User: How does a binder grip a surface where greasy side chains lie among lysines and arginines? My target is a DUF3800 domain-containing protein from an unclassified Paracoccus, and I have an 80-residue minibinder.

Target: MSESYNVYVDESSQTKSRYLIIGGVILRASEEPEILARLSAARLPDLPKGELKWGKVSRAKLEAYKRVCDVLFQYDRLHYYCVVVDRQKQRHEDFNGGSSDVGFNKEIYQLANKLAKHYTSGPFNLYLDQRSTNNTPEELRIILNRGRARAGDARRHPFRRCQFLCSKSTPMLALPDLMNGALAYRLNARDTAEGASSSKQDLCRHILGRASVQNPFQDTAVTGKFCIWHRRLR

Starting binder: DDFDDDDDDDDDDDHGHHKHHKNGSKDDYKELKILAYEIEFYASELLEGDDNDEDDEEAKENLVISIGNFVKTAKKVLKQ

Predicted complex (target, then binder):
């Protein structure tokens, strides 16, 4: 029986930010129920309900957010991967007709395709934070599978599912939201801005420290617990 | 300019020799849409992507294949 991967992807929501983060978590589908239970327990007692978002981090909730983020580091086969786009160097207006939806789909493709090159023992279920878009997830799934077939991937249709999910009803999306948020916060220098939130500074430091990320402006190792892949633009 | 995928359920037991290929034409337009997205993704990788030679060569090969398939499908549509 092949072991399926579940991949949950989100985008950093920083408007006007230089650096855009498209990041997700990858996990074994068989481990998801346990990880979900751990996320739920990690919220207690101080954050029993409501949506987990980077933007909602506060001093009162900080310890709950730290425990939630720690879940990433408690499971050997739970990993975070992201693509970082420097929007000052991006040429998406020339290619995308000025549409951010097309740019988002391209970066999702980049992330998913690189995962498929390194995670080869089973198929993928790709789950995306829901957006209004002209494209469907089915189109993305077809394109991904065609690319893998052309590359000689031995799996038949390694992308088994590609679906939009609502973040309010999908607790697993909390992890990429928080990781993307922390990374975007640091890369866009929000952590050193005058009047910066001390709770977000503390959470960002906590996450990057746990991840052993010394310089988020550089690529990490290609695979590992917490991986950063910078788009190299000309 | 979404390609409208009203899948007209052509439960087509039409064994006639009619040129009534409306479903076939809709399928070809859907394919053109998908191929256009493929071309855009691969071209973007070549123009904005990493210096990794393996990734560049893969994207170049895929781009050429997708363009060829687009032209082939477009010719099929234009003959209808």
């Amino acid at each position: 029986m092949s072991e399926s991967y579940n991949v949950y992807v989100d985008e950093s929501s920083q408007t006007k930010s230089r650096y855009l983060i498209i990041g997700g978590v990858i996990l074994r589908a068989s481990e998801e129920p346990e990880i979900l239970a751990r996320l739920s327990a990690a919220r207690l007692p101080d954050l029993p309900k409501g949506e987990l978002k980077w933007g909602k981090v506060s001093r009162a909730k900080l310890e709950a957010y730290k425990r939630v983020c720690d879940v990433l580091f408690q499971y050997d086969r739970l990993h975070y991967y992201c693509v970082v786009v420097d929007r000052q160097k991006q040429r998406h207006e020339d290619f995308n007709g000025g549409s951010s939806d097309v740019g988002f789909n391209k970066e999702i493709y980049q992330l998913a395709n690189k995962l498929a090159k390194h995670y080869t023992s089973g198929p993928f279920n790709l789950y995306l934070d829901q957006r209004s878009t002209n494209n469907t997830p089915e189109e993305l799934r077809i394109i991904l599978n065609r690319g893998r077939a052309r590359a000689g991937d031995a799996r038949r249709h390694p992308f088994r599912r590609c679906q939009f999910l609502c973040s309010k009803s999908t607790p697993m999306l909390a992890l990429p939201d928080l990781m993307n948020g922390a990374l975007a916060y640091r890369l866009n220098a929000r952590d050193t801005a005058e009047g910066a939130s001390s709770s977000k500074q503390d959470l960002c430091r906590h996450i990057l420290g746990r991840a052993s990320v010394q310089n988020p402006f550089q690529d990490t190792a290609v695979t590992g617990k917490f991986c950063i892949w910078h788009r190299r633009l000309r | 300019d979404d390609f409208d995928d009203d899948d007209d359920d052509d439960d087509d037991d039409d064994h006639g020799h009619h040129k009534h290929h409306k479903n076939g034409s809709k399928d070809d337009y859907k394919e053109l849409k998908i191929l256009a997205y493929e071309i855009e993704f691969y071209a973007s990788e070549l123009l904005e992507g990493d210096d990794n030679d393996e990734d560049d060569e893969e994207a170049k090969e895929n781009l050429v294949i997708s363009i060829g398939n687009f032209v082939k499908t477009a010719k099929k549509v234009l003959k209808q």

Reply: It has to cover nonpolar surface while accommodating the charges around it. The binder's first helix lies across the target's K106, Y109, I142 and I143, and its second reaches the target's K117 and R150. All structures and outcomes here are computed, not measured. Each mutant is compared with the baseline, the best design so far.

User: What would you anticipate from D50E in the binder?

Reply: Essentially no change in predicted binding, so the baseline stays. The binder's loop residue D50 only grazes the target's H230 and R232. Glutamate forms a salt bridge with target K114 and a backbone hydrogen bond to R234, but binder Y42 loses its hydrogen bond to target R150, perhaps cancelling the gain.

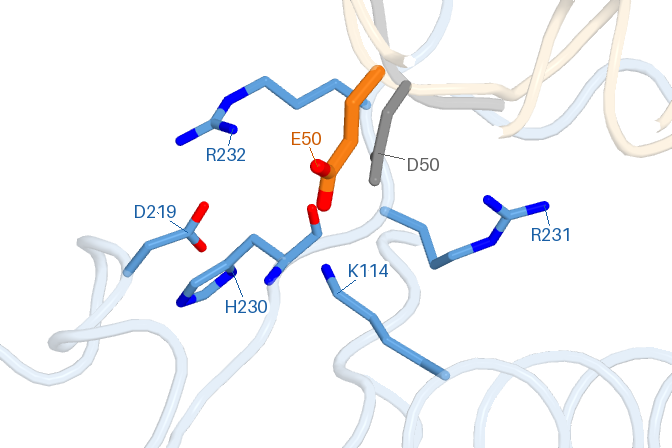
D50E near target K114 and R232, with the old side chain gray, the new one orange and target residues blue. Only one of the repeated predictions is pictured each time, with dashes for its possible hydrogen bonds; only those that persist from model to model count as bonds in the text.

User: Tell me if D2H, F41D, E45S and S66T together compromise binding.

Reply: Yes, severely, in the prediction, and they are dropped. The mutant cannot be placed reliably on the target. Binder F41 normally rests against target N105, K106, Y109 and I143, and binder S66 hydrogen-bonds to target R150. Putting a charge where that ring sits is a plausible culprit, but no edit is isolated.

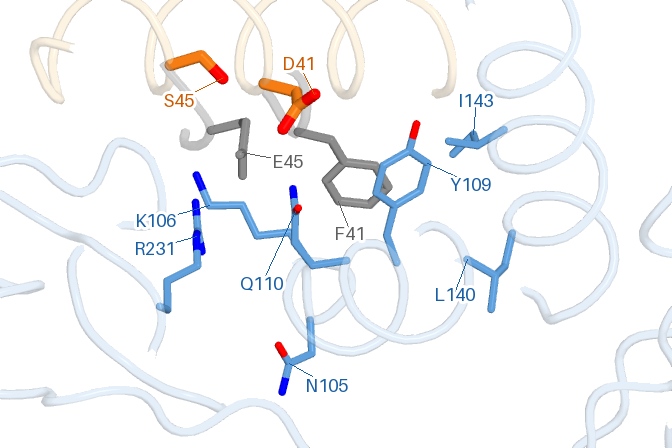
F41D and E45S with target K106, Y109, I143 and R231.

User: Any binding benefit from E40K, F41S, S44A and E48K?

Reply: None. They are a large predicted liability and are discarded. With no trustworthy bound structure, only the old contacts offer clues. The binder gives up F41's ring, E40's contact with target V102 and S44's hydrogen bond to target K106. E48K also puts a positive charge where glutamate pairs with target K106 and R231, which could repel them.

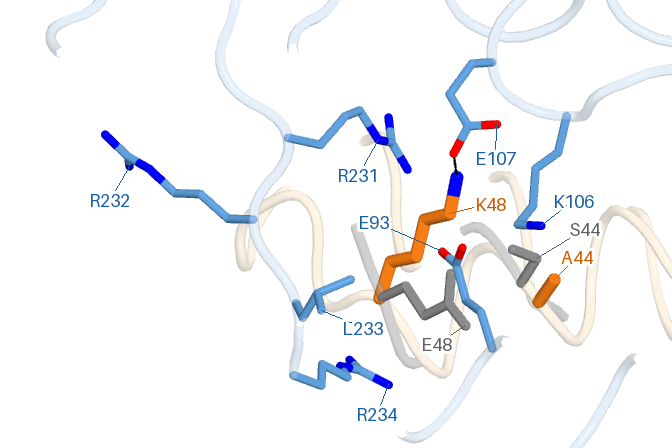
E48K and S44A with target K106, E107 and R231.

User: Do E38D and E48S make a better or a worse binder?

Reply: A far worse one, as modelled, so neither is kept. Its placement is uncertain. Binder E38 bridges to target R146 and R150 while leaning on I143, and aspartate may be too short for that. Serine at binder position 48 cannot form salt bridges with target K106 and R231. Either loss could matter.

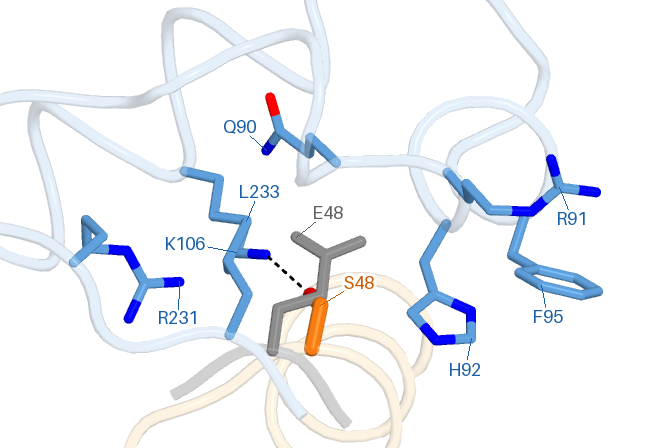
E48S with target K106, R231 and L233.

User: Would D10N raise or lower binding relative to the baseline?

Reply: Neither; predicted binding is about level, and the baseline stands. Position 10 lies in the binder's acidic opening loop, where neither residue holds a lasting contact with the target.

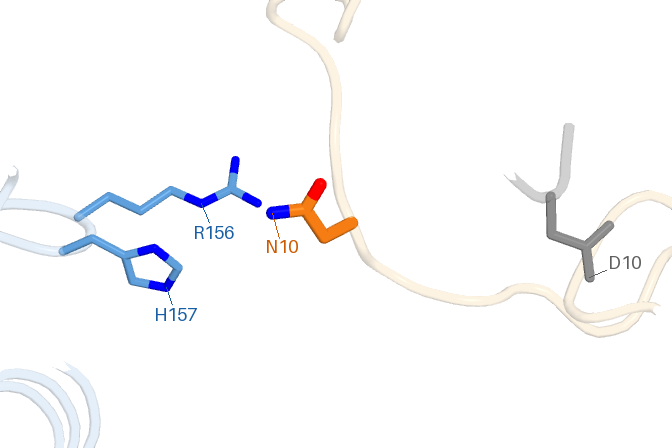
D10N near target R156 and H157, with the old binder laid onto the new pose.

User: My colleague thinks the F41R mutant binds more poorly than the baseline. Is that true?

Reply: Yes, the prediction agrees, and the edit is dropped. No dependable binding arrangement emerges. Arginine would bring a positive charge next to target K106 and onto the nonpolar surfaces of Y109 and I143, probably a poor substitute for the uncharged ring.

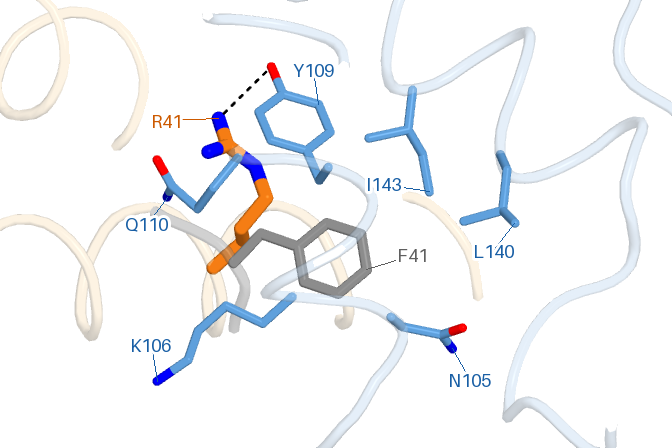
F41R with target N105, K106, Y109 and I143.

User: What would you expect from E31D, E40D, S44D and L47V?

Reply: A predicted decline, so they are left behind. All sit in the binder's first helix, where E31 pairs with target R146, E40 touches V102, S44 hydrogen-bonds to K106 and L47 brushes R234. Aspartate and valine generally favor helices less than glutamate and leucine, which might contribute, but the new contacts are too uncertain to read.

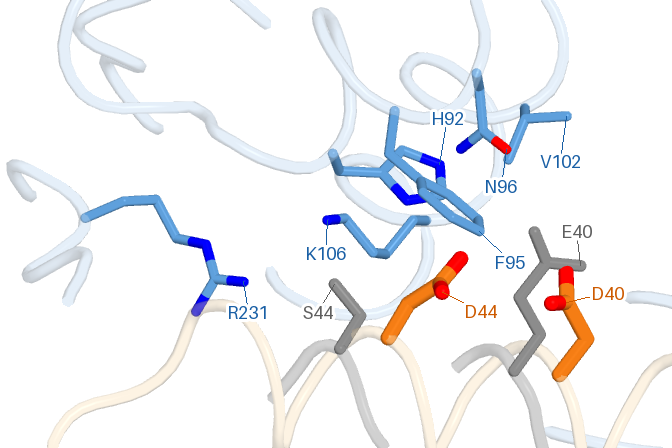
S44D and E40D with target F95, V102 and K106.

User: Does F41M compromise binding?

Reply: No, it strengthens predicted binding and becomes the baseline. Methionine keeps only target Y109 among the ring's partners, but binder Y37 now hydrogen-bonds to target N105 and lies against it and I143. Some contacts go, including binder E58's salt bridge to target R148. I infer that a flexible side chain, still nonpolar unlike arginine, lets the helix settle better.

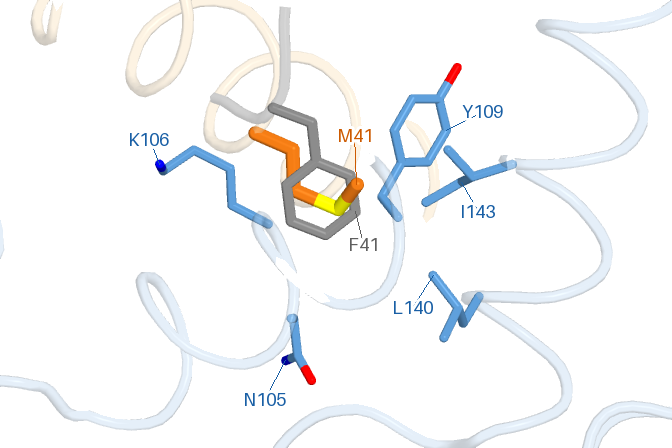
F41M with target N105, K106, Y109 and I143.

User: Is anything gained from E38Q?

Reply: No, it is a predicted liability, and the binder keeps E38. Glutamine still touches target I143, but a hydrogen bond to R146 replaces the salt bridges to R146 and R150. New contacts elsewhere, such as binder S44's hydrogen bond to target N96, do not compensate. With shape nearly unchanged, the missing charge is the likely cause.

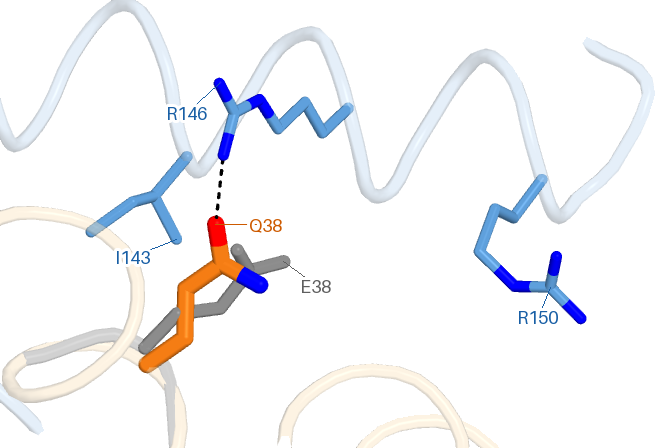
E38Q with target I143, R146 and R150.

User: Better or worse with E31D, E38Q, L47V and D55Q together?

Reply: Worse, by prediction, and none is carried forward. Binder D31 still pairs with target R146, but Q38 again lacks its salt bridges. Binder V47 loses leucine's contact with target F95, and Q55 trades a salt bridge to target K117 for a hydrogen bond to Q110 and contact with W229. E38Q is harmful alone, so the other edits' effects remain unclear.

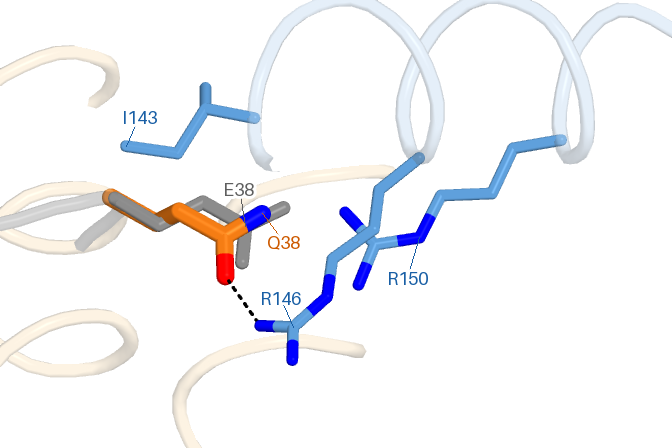
E38Q with target I143, R146 and R150.

User: Would D50E with D55E raise or lower binding?

Reply: Raise it, according to the prediction, and both join the baseline. Binder E50 lies against target R232, and their backbones hydrogen-bond. In the binder's second helix, E55 exchanges aspartate's salt bridge to target K117 for one to K114 and rests against Q110 and W229. The extra length may provide that surface contact while keeping the charge. D50E alone is neutral on the starting binder, which hints at D55E without isolating it.

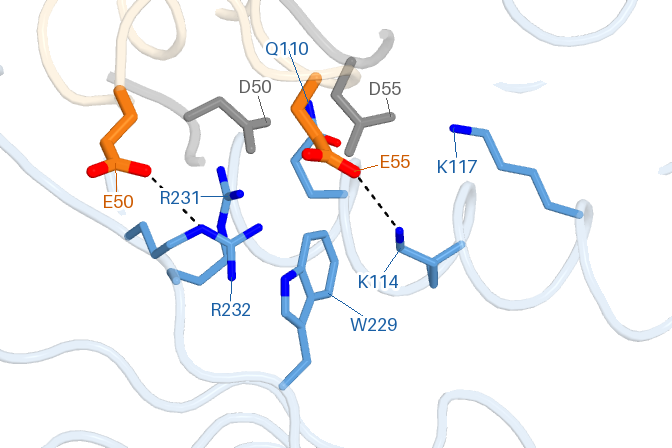
D55E and D50E with target Q110, K114, W229 and R232.

User: Is my colleague right that the D2W, I65L mutant binds more poorly?

Reply: Yes, as computed, so the baseline holds. Binder position 2 stays clear of the target, and L65 touches target R150 as isoleucine does. The binder shifts, however: S66 gains a hydrogen bond to target R150, Y42 loses one, and I34 parts from target E139. These contacts do not reveal which edit is responsible.

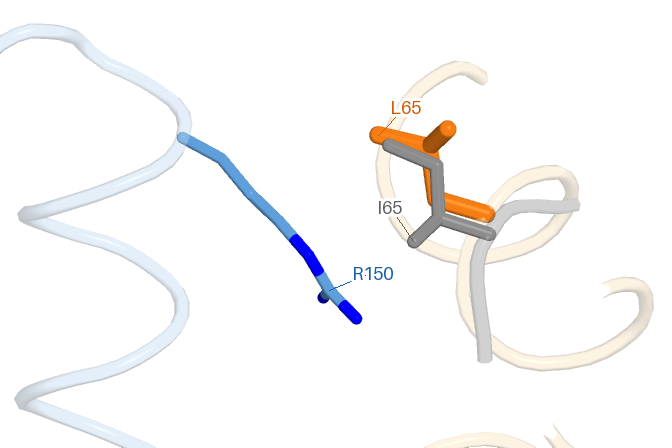
I65L with target R150.

User: What outcome would you anticipate for D14N?

Reply: Essentially no predicted change, and it is not adopted. Neither side chain at this binder loop position engages the target steadily. Binder I34 loses contact with target E139, at no evident cost.

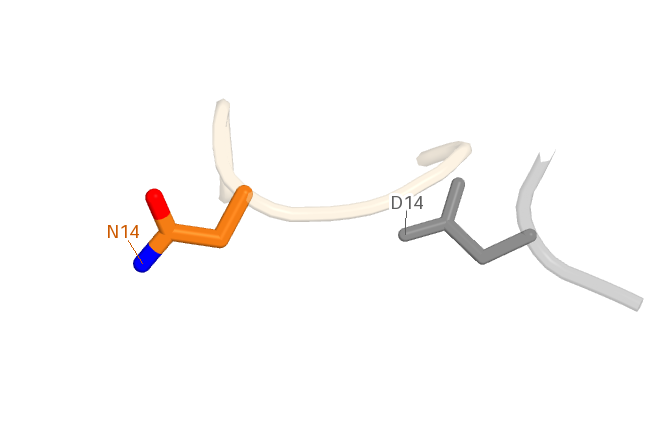
D14N, with the old binder laid onto the new pose and no target residue close enough to draw.

User: Do D13E, D53T, D56Y and I65L compromise binding?

Reply: No, predicted binding improves, and this mutant becomes the baseline. Binder positions 53 and 56 previously have no steady partner; now T53 rests against target R232 and Y56 skims R234. Binder E13 stays away, while L65 keeps the contact with target R150. That arginine again swaps its hydrogen bond from binder Y42 to S66, and binder D51 loses a salt bridge to target R234. Added contact with the target's tail may help, but no edit earns individual credit, least of all I65L, which also appears in a poorer mutant.

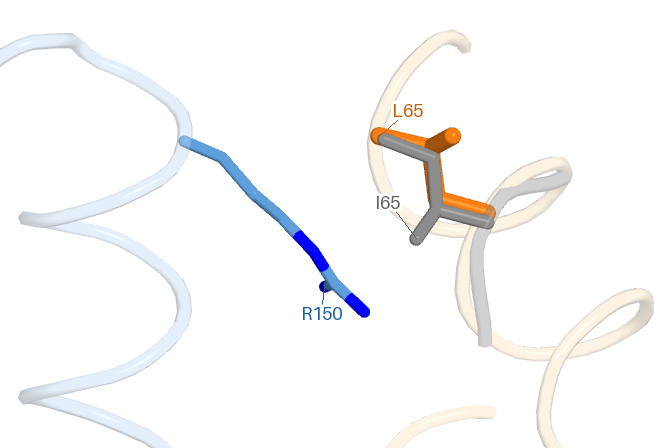
I65L with target R150.

User: Any benefit from I34F, E45N, T53Y and N62I?

Reply: None; predicted binding falls sharply, and they are discarded. The model finds no convincing placement. Binder I34 fits against target I142 and I143, and T53 against R232, so aromatic rings might crowd either spot. E45N also removes the binder charge that now pairs with target K106 and R231, whereas N62 has little contact to lose. The blame cannot be divided.

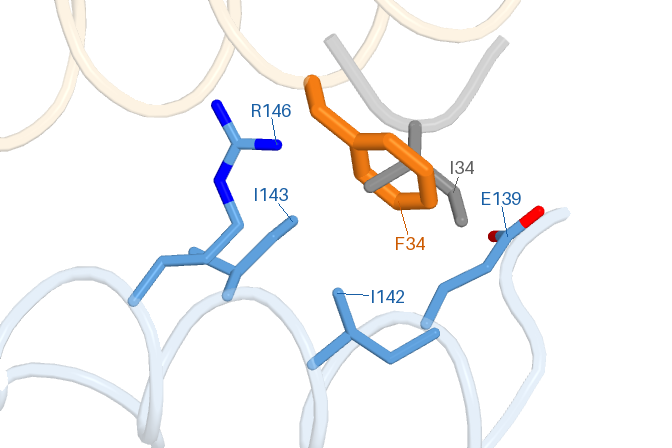
I34F with target E139, I142, I143 and R146.

User: Do E45A and E50K leave the binder better or worse?

Reply: Worse, in the prediction, so both glutamates stay. Binder A45 still touches target K106 but loses the salt bridges to it and R231. Binder K50 keeps the backbone hydrogen bond and contact with target R232, but not the salt bridge. Binder E55 also lets go of target K114 and W229. Weaker charge pairing probably outweighs the hydrogen bonds gained elsewhere.

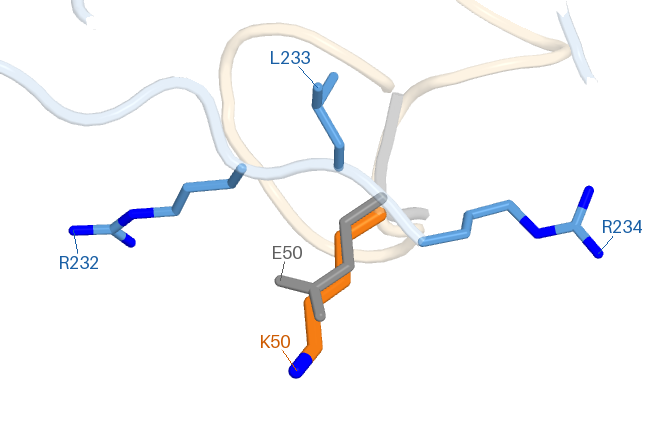
E50K with target R232, L233 and R234.

User: Would G49V raise or lower binding?

Reply: Neither; it is expected to bind comparably, and the binder keeps G49. The glycine's backbone hydrogen-bonds to target R234, whereas valine only skirts the target's tail from R231 to R234. Other contacts reshuffle, with binder E45 gaining a hydrogen bond to target Q110, and may balance out.

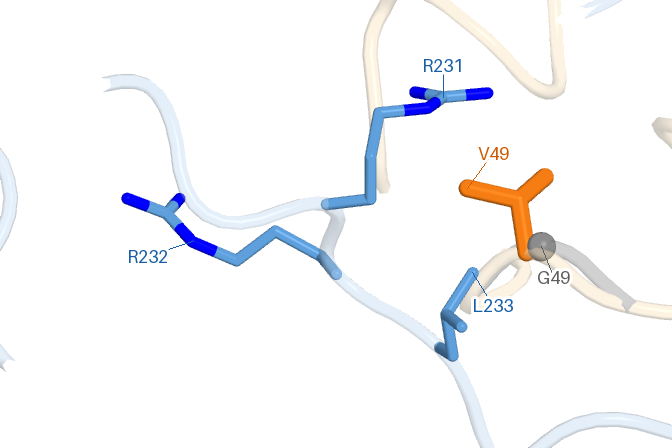
G49V with target R231, R232 and L233.

User: Which design comes out best, and what does this target want?

Reply: The one carrying D13E, F41M, D50E, D53T, D55E, D56Y and I65L. Its interface is confidently modelled, and its predicted binding is far better than the start's.

Final binder: DDFDDDDDDDDDEDHGHHKHHKNGSKDDYKELKILAYEIEMYASELLEGEDNTEEYEEAKENLVLSIGNFVKTAKKVLKQ

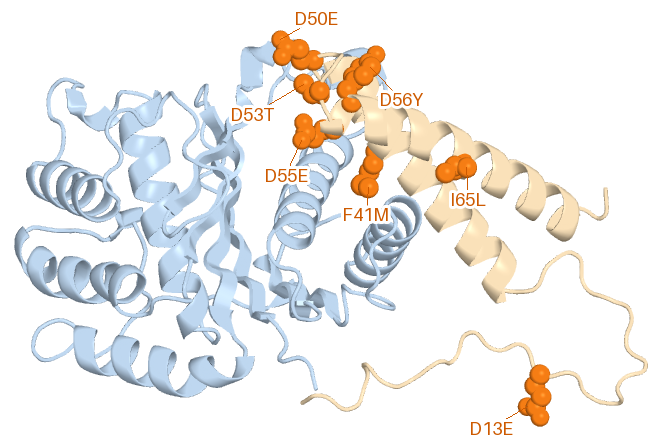
The final complex, with the target pale blue, the binder pale orange and side chains that differ from the start as orange spheres.

The predictions favor a nonpolar center flanked by acids. In the binder's first helix, I34 and Y37 cover target I143 and its surroundings, and position 41 meets target N105, K106 and Y109, where flexible methionine does better than phenylalanine. Binder E38 appears to need its charge for target R146 and R150, while E31 pairs with R146, and E45 and E48 with K106.

Binder residues 46 to 50 hold the target's tail through backbone hydrogen bonds, with E50 and T53 against R232. In the second helix, binder E54, E55 and E58 pair with target K114 and K117, and L65 and S66 meet R150.

The predictions disfavor arginine at binder position 41 and glutamine at 38. Less certainly, since those edits come in groups, they argue against small polar residues at 41, added bulk at 34, and removing or reversing the charges at 45, 48 and 50.